Researcher: The binder covers a patch of beta strands and adjoining loops on a VOC family protein from Staphylococcus, where aromatic and aliphatic side chains lie among charged ones.

The target is: MDIIANSIFVENQEEALQFYTNVLGFKKKRDEPVGEGFRWLTLVSPTHQDGTELILEPNGNPISKDYQERLYEAGIPITMFGVKDVQQTYETLLESNVNFKVTPTTMGSVRMAIFDDTCGNLIQIIEN

The starting design, a 64-residue minibinder, is: QSQEEKDRRAAVELGRVAVFLARIGFDDLDAARELFSRILKENGSKNEEIVDRAVDLLKELLNQ

The two are predicted to dock like this:
């Protein structure tokens, strides 16, 4: 069984696309208009372009919106990404005015941080 | 890439799109079919049976 795709909920797909590509360095893979201003919009890691796709999913479903909002208000990350160096990623993202809920901290032999993606989510990064 | 591989990739993507449309509450089946046909072509497939199966899946998900 393979993980081929996963969703992250977003309020505005175009704003999320700009943040995830220009700030976080993901690459757009799929982009199809679906009507009502929505898009079939997916990203991949530049280093794994045939890998798992991240779906930028509109939070228009009340279930999805409530889930996203409750996690955010609780200070709980909705998902996590692996990076090679959390401190270096932190410094790079600060230069793009990204807000961190948790600045780099040690978890055993690795570091982690948590940032606000400006799309209604908190994101954990961890060294992998 | 063989025609069979293009058909397979199209089928995988259309299955994902059908579930995505159901999750966001998109219930315009005529518009959905047109979208599925566009994505089928972009994957280099001409097998419209895949579009028929994606429409059937979307119908089932919307009715549940």
């Amino acid at each position: 069984m393979d993980i081929i795709a996963n969703s992250i909920f977003v309020e505005n797909q175009e704003e999320a696309l700009q943040f995830y590509t220009n700030v976080l360095g993901f690459k757009k893979k799929r982009d199809e208009p679906v009507g009502e201003g929505f898009r079939w919009l997916t990203l991949v890691s530049p280093t794994h372009q045939d890998g798992t796709e991240l779906i930028l999913e509109p939070n228009g479903n009340p279930i999805s919106k409530d889930y996203q909002e409750r996690l955010y208000e609780a200070g709980i990350p909705i998902t996590m990404f692996g990076v090679k160096d959390v401190q270096q990623t932190y410094e790079t993202l600060l230069e793009s005015n990204v807000n961190f809920k948790v600045t780099p901290t040690t978890m055993g032999s690795v570091r982690m941080a948590i940032f606000d993606d400006t799309c209604g989510n908190l994101i954990q990064i961890i060294e992998n | 890439q063989s025609q069979e591989e293009k058909d397979r990739r199209a089928a995988v993507e259309l299955g994902r799109v059908a579930v995505f449309l159901a999750r966001i509450g998109f219930d315009d089946l005529d518009a959905a079919r047109e979208l599925f046909s566009r994505i089928l072509k972009e994957n280099g497939s001409k097998n419209e049976e895949i579009v028929d199966r994606a429409v059937d899946l979307l119908k089932e998900l919307l009715n549940q």

Modeller: Every structure and binding verdict here is computed, not measured. The binder meets this patch with its first two helices and the loop between them. Each mutant is compared with the working design, the best so far.

Researcher: L21R, in the first helix: keep or toss?

Modeller: Toss; predicted binding worsens. The leucine rests against target V34, and with arginine the binder cannot be placed reliably. A charge probably suits this nonpolar contact poorly.

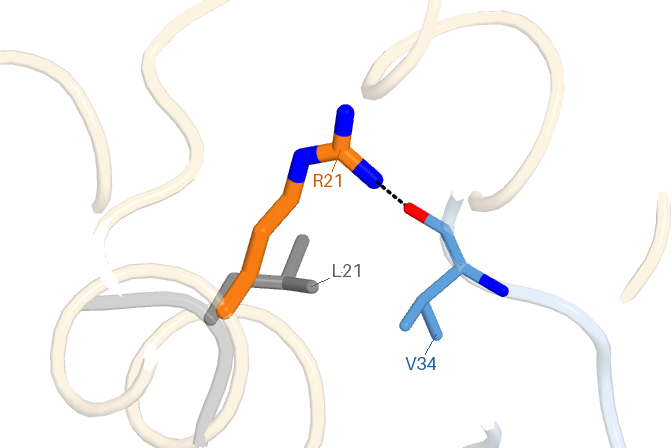
L21R beside target V34, with the old side chain gray, the new one orange and target residues blue. The close-ups each come from a single predicted structure, whose polar contacts are dashed; a bond that most other predictions lack is treated as absent in the text.

Researcher: What is expected of L21K, relative to the working design?

Modeller: Likely impaired binding. Lysine also leaves the binder's position uncertain. Both results suggest that target V34 needs an uncharged, greasy partner here, and L21 stays.

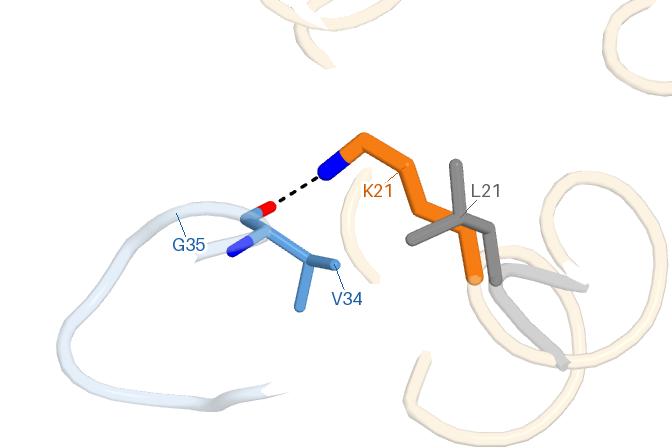
L21K with target V34 and G35.

Researcher: Does V17W, in the same helix, weaken binding?

Modeller: Yes, it is predicted to. The valine sits against target W40, and the mutant has no dependable bound arrangement. Tryptophan may simply be too large for the space.

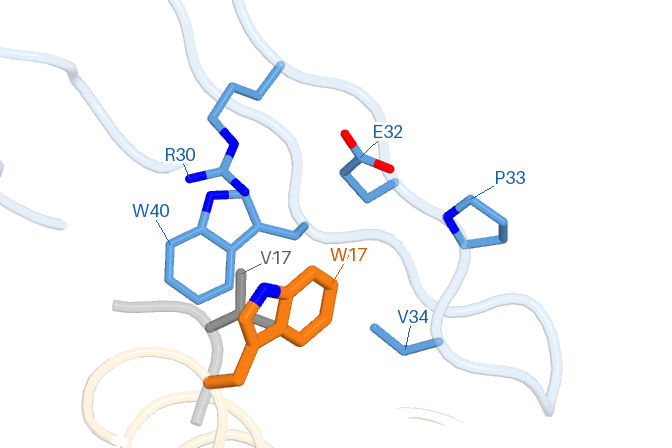
V17W with target R30, E32, P33, V34 and W40.

Researcher: Your verdict on F26M, in the loop: a help, a hindrance or neither?

Modeller: Neither, as modelled. The phenylalanine lies along target V34, G35 and E36, while methionine only grazes V34. Elsewhere, binder E13 settles against target W40 but nears the like-charged E53, and binder R16 leaves target I4. The contacts don't explain the tie. F26 stays.

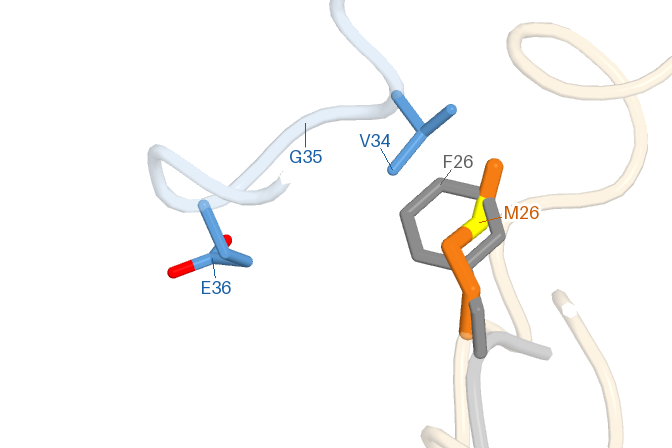
F26M with target V34, G35 and E36.

Researcher: Does L35A, in the second helix, help or hurt?

Modeller: It helps predicted binding and enters the working design. Alanine still contacts target V34, as leucine does. Binder E13 gains packing against target W40, although binder R38 loses its salt bridge to target E32 and binder D28 approaches the acidic target E36. The smaller side chain may let the helices seat better.

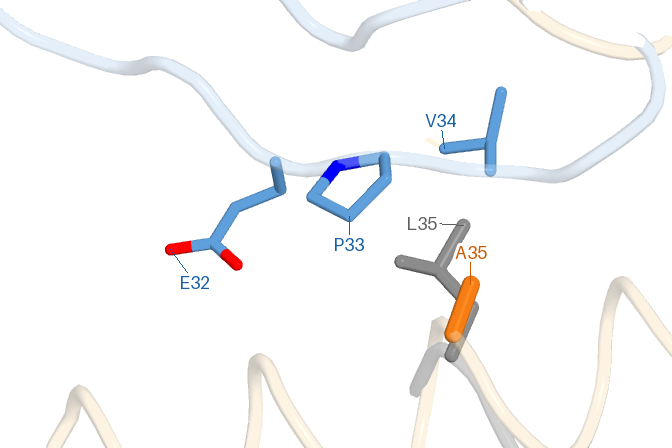
L35A with target E32, P33 and V34.

Researcher: Keep or toss E13F, in the first helix?

Modeller: Toss; computed binding is far worse. The glutamate forms a salt bridge with target R30 and a hydrogen bond to target W40. Phenylalanine touches both, plus target E32, but can make neither bond. Packing apparently cannot replace those polar interactions.

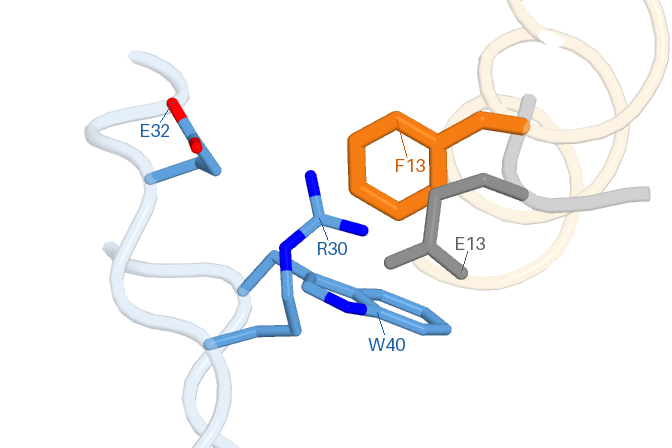
E13F with target R30, E32 and W40.

Researcher: How should A35S+R38K+I39V+E42I, all in the second helix, compare with the working design?

Modeller: Binding is expected to be impaired. Binder R38 donates a hydrogen bond to the backbone of target P33, whereas lysine finds no lasting partner. S35 still meets target V34, V39 still meets target E32, and I42 trades repulsion from that glutamate for packing. The lost bond may matter, but no change is isolated.

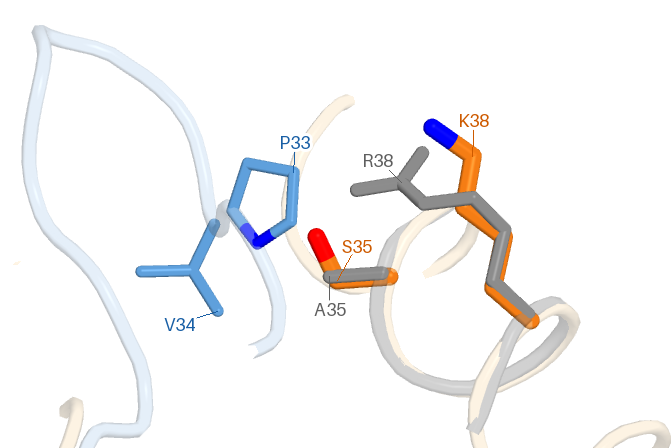
A35S+R38K with target P33 and V34.

Researcher: Does A31K, in the second helix, weaken binding?

Modeller: No, predicted binding looks unaffected. Alanine only brushes target V34, and lysine brushes target V34 and G35. This rim position probably leaves the charge in water. A31 stays.

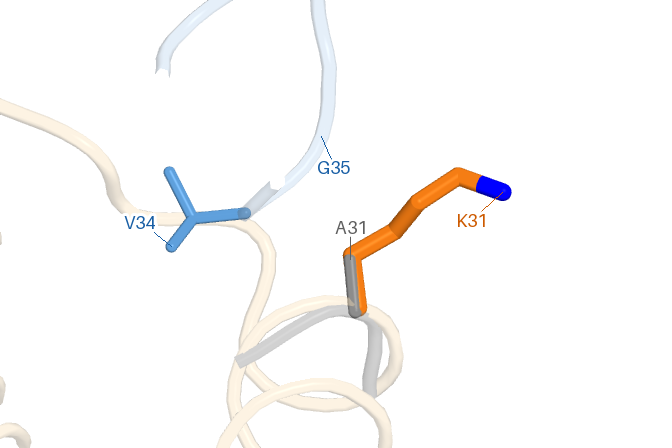
A31K with target V34 and G35.

Researcher: Is A35F a help, a hindrance or neither?

Modeller: A hindrance, by prediction. Alanine contacts only target V34, while phenylalanine also reaches target E32, P33 and W40. Yet alanine outranks both it and leucine, which suggests that bulk here disturbs the fit despite the wider contact.

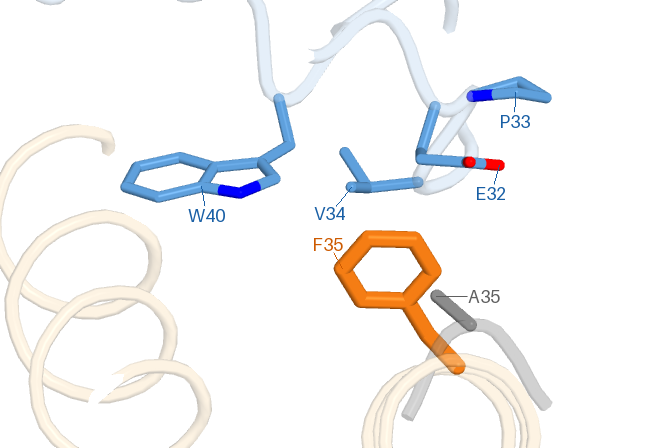
A35F with target E32, P33, V34 and W40.

Researcher: Does E13R+F20V+R23T+F26S, across the first helix and loop, help or hurt?

Modeller: It hurts predicted binding badly. In the working design, E13 pairs with target R30, R23 pairs with target E57, F26 covers target V34 through E36, and F20 spans target R39, W40, I55, E57 and P58. The mutant gives no trustworthy complex. Removing aromatic rings and salt bridges together is plausibly too much, though the blame cannot be divided.

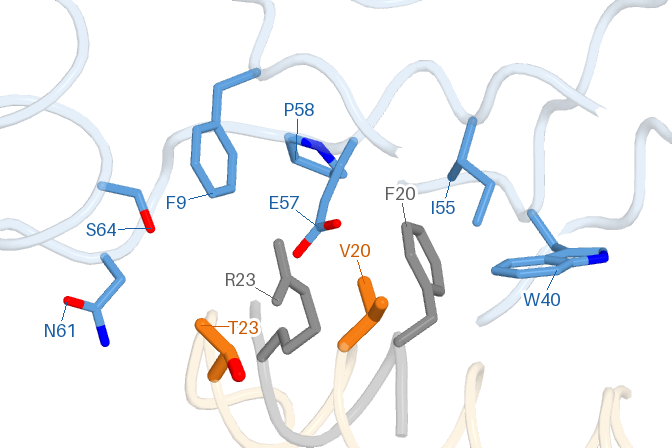
F20V+R23T with target residues including W40, I55, E57, P58 and N61.

Researcher: E42A, in the second helix: keep or toss?

Modeller: Either; modelled binding is about the same. The glutamate sits near target E32, another negative charge, which alanine hardly reaches. Removing that repulsion alone seems insufficient, so the working design is unchanged.

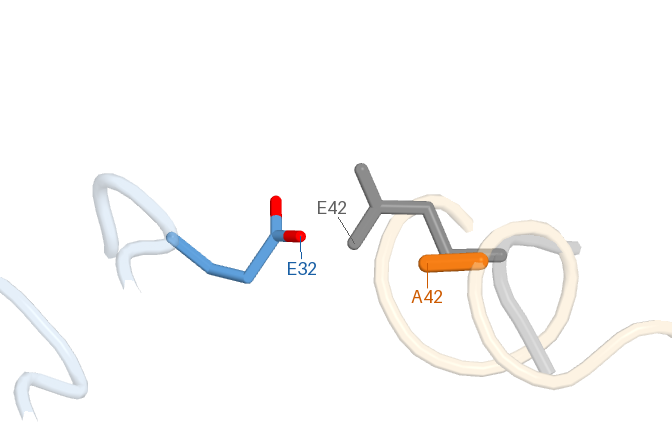
E42A with target E32.

Researcher: What is the expected outcome of R16M, in the first helix?

Modeller: Likely improved binding, so it is carried forward. Arginine leans on target W40 and forms a salt bridge with target E53. Methionine gives up the bridge but nestles against target I4 and W40, which may suit a flexible nonpolar chain better. Binder R23 also gains a hydrogen bond to target S7, and binder R38 lies against target E32, restoring their salt bridge.

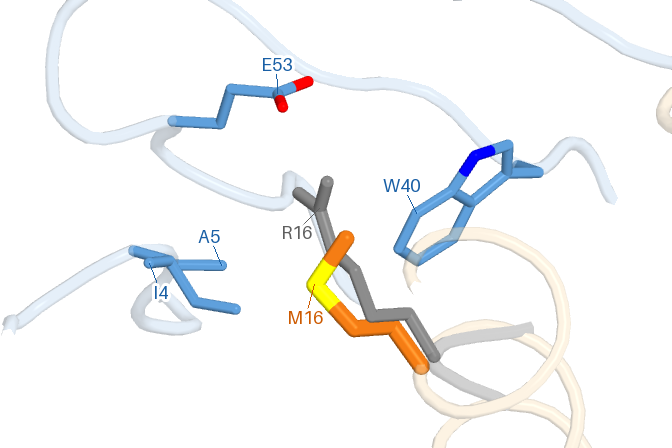
R16M with target I4, A5, W40 and E53.

Researcher: Does R9A+F36M+L40R+E42R weaken binding?

Modeller: No, it is predicted to strengthen it, and all four changes join the working design. Binder position 42 turns repulsion from target E32 into a salt bridge, and binder F26 gains contact with target F38. Position 9 in the first helix and positions 36 and 40 in the second have no stable target partner before or after. The charge reversal is a plausible cause, but it is not tested alone.

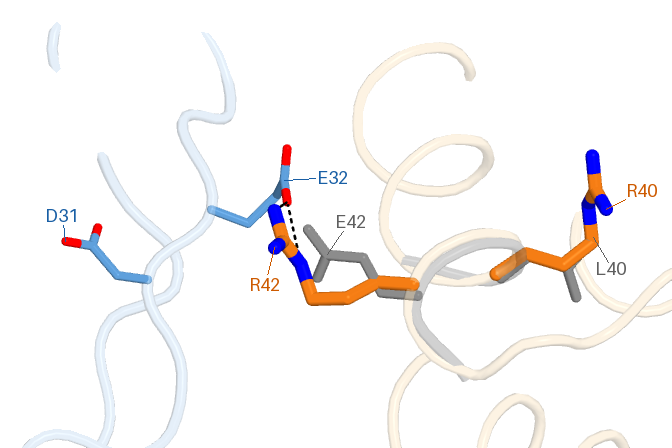
L40R+E42R with target D31 and E32.

Researcher: Would you call D28S, in the loop, a help or a hindrance?

Modeller: Neither, really, in the predictions. The aspartate lies near the negative target E36, and serine only skims it. That repulsion seems to cost little, and D28 stays.

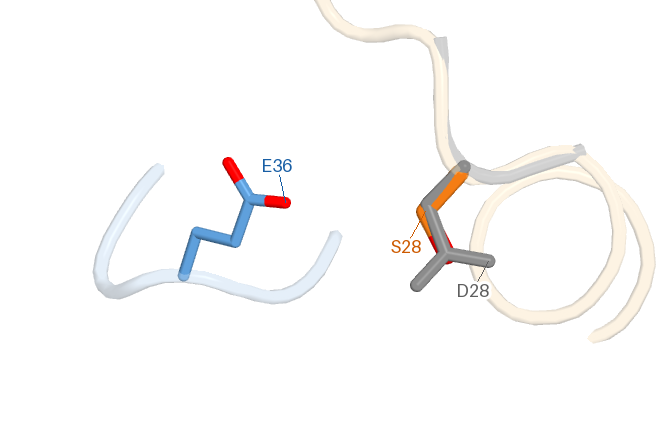
D28S with target E36.

Researcher: Does E13Y+R23H+F26H+R42K help or hurt?

Modeller: It hurts computed binding greatly. Y13 hydrogen-bonds to target R30 and E53, but the glutamate's salt bridge and its contacts with target W40 are gone. H23 replaces the salt bridge to target E57 with a hydrogen bond and loses target S7. H26 bonds to the backbone of target V34 but leaves target F38, while K42 preserves the bridge to target E32. The lost charge pairs may outweigh the new bonds, consistent with E13F, though these changes act together.

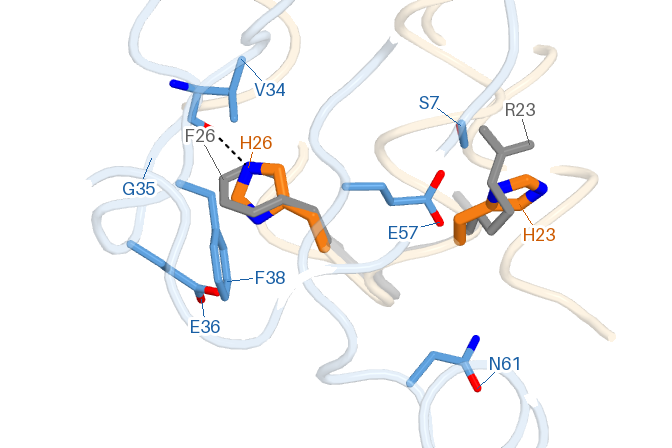
R23H+F26H with target S7, V34, G35, E36, F38, E57 and N61.

Researcher: V17L+I24V+R38W+I39S, across both helices: keep or toss?

Modeller: Toss; predicted binding falls sharply. In the working design, V17 touches target W40, I24 fits against target F38, E57 and P58, and R38 and I39 engage target E32. The mutant's placement is too uncertain to show new contacts or single out a cause.

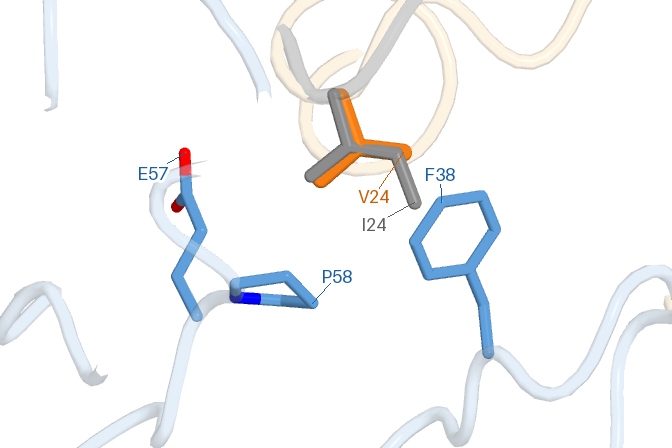
I24V with target F38, E57 and P58.

Researcher: Which design is best overall?

Modeller: The one carrying R9A+R16M+L35A+F36M+L40R+E42R. Its predicted binding is far better than the starting design's, and its interface is modelled with confidence.

Its sequence is: QSQEEKDRAAAVELGMVAVFLARIGFDDLDAAREAMSRIRKRNGSKNEEIVDRAVDLLKELLNQ

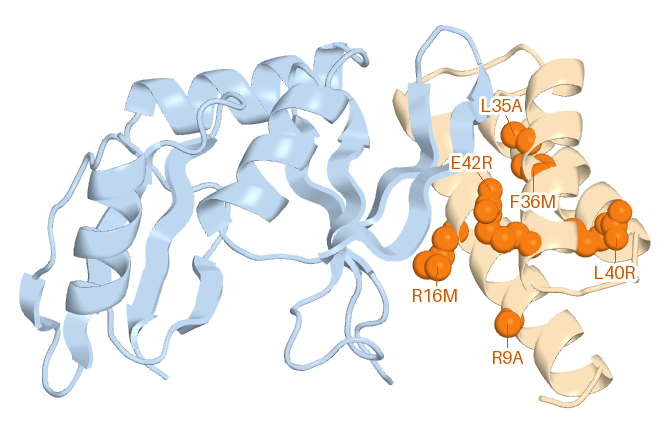
The whole final complex, with the target pale blue, the binder pale orange and side chains that differ from the start as orange spheres.

Researcher: What does this target want from a binder?

Modeller: The predictions favor a nonpolar center with carefully sized side chains: binder M16 and V17 against target W40, and binder L21 and a small A35 against target V34. Binder F20, I24 and F26 extend that surface, although methionine is tolerated at 26 and the other two are changed only in groups.

Around it, they favor complementary charges: binder E13 with target R30, binder R23 with target E57, and binder R38 and R42 with target E32. The evidence is most direct for E13, as support for these arginines comes from combined changes. Binder positions 28 and 31 appear more forgiving. The things to avoid in the binder are positive charge at 21, large aromatics at 17 or 35, and an aromatic ring in place of the glutamate at 13.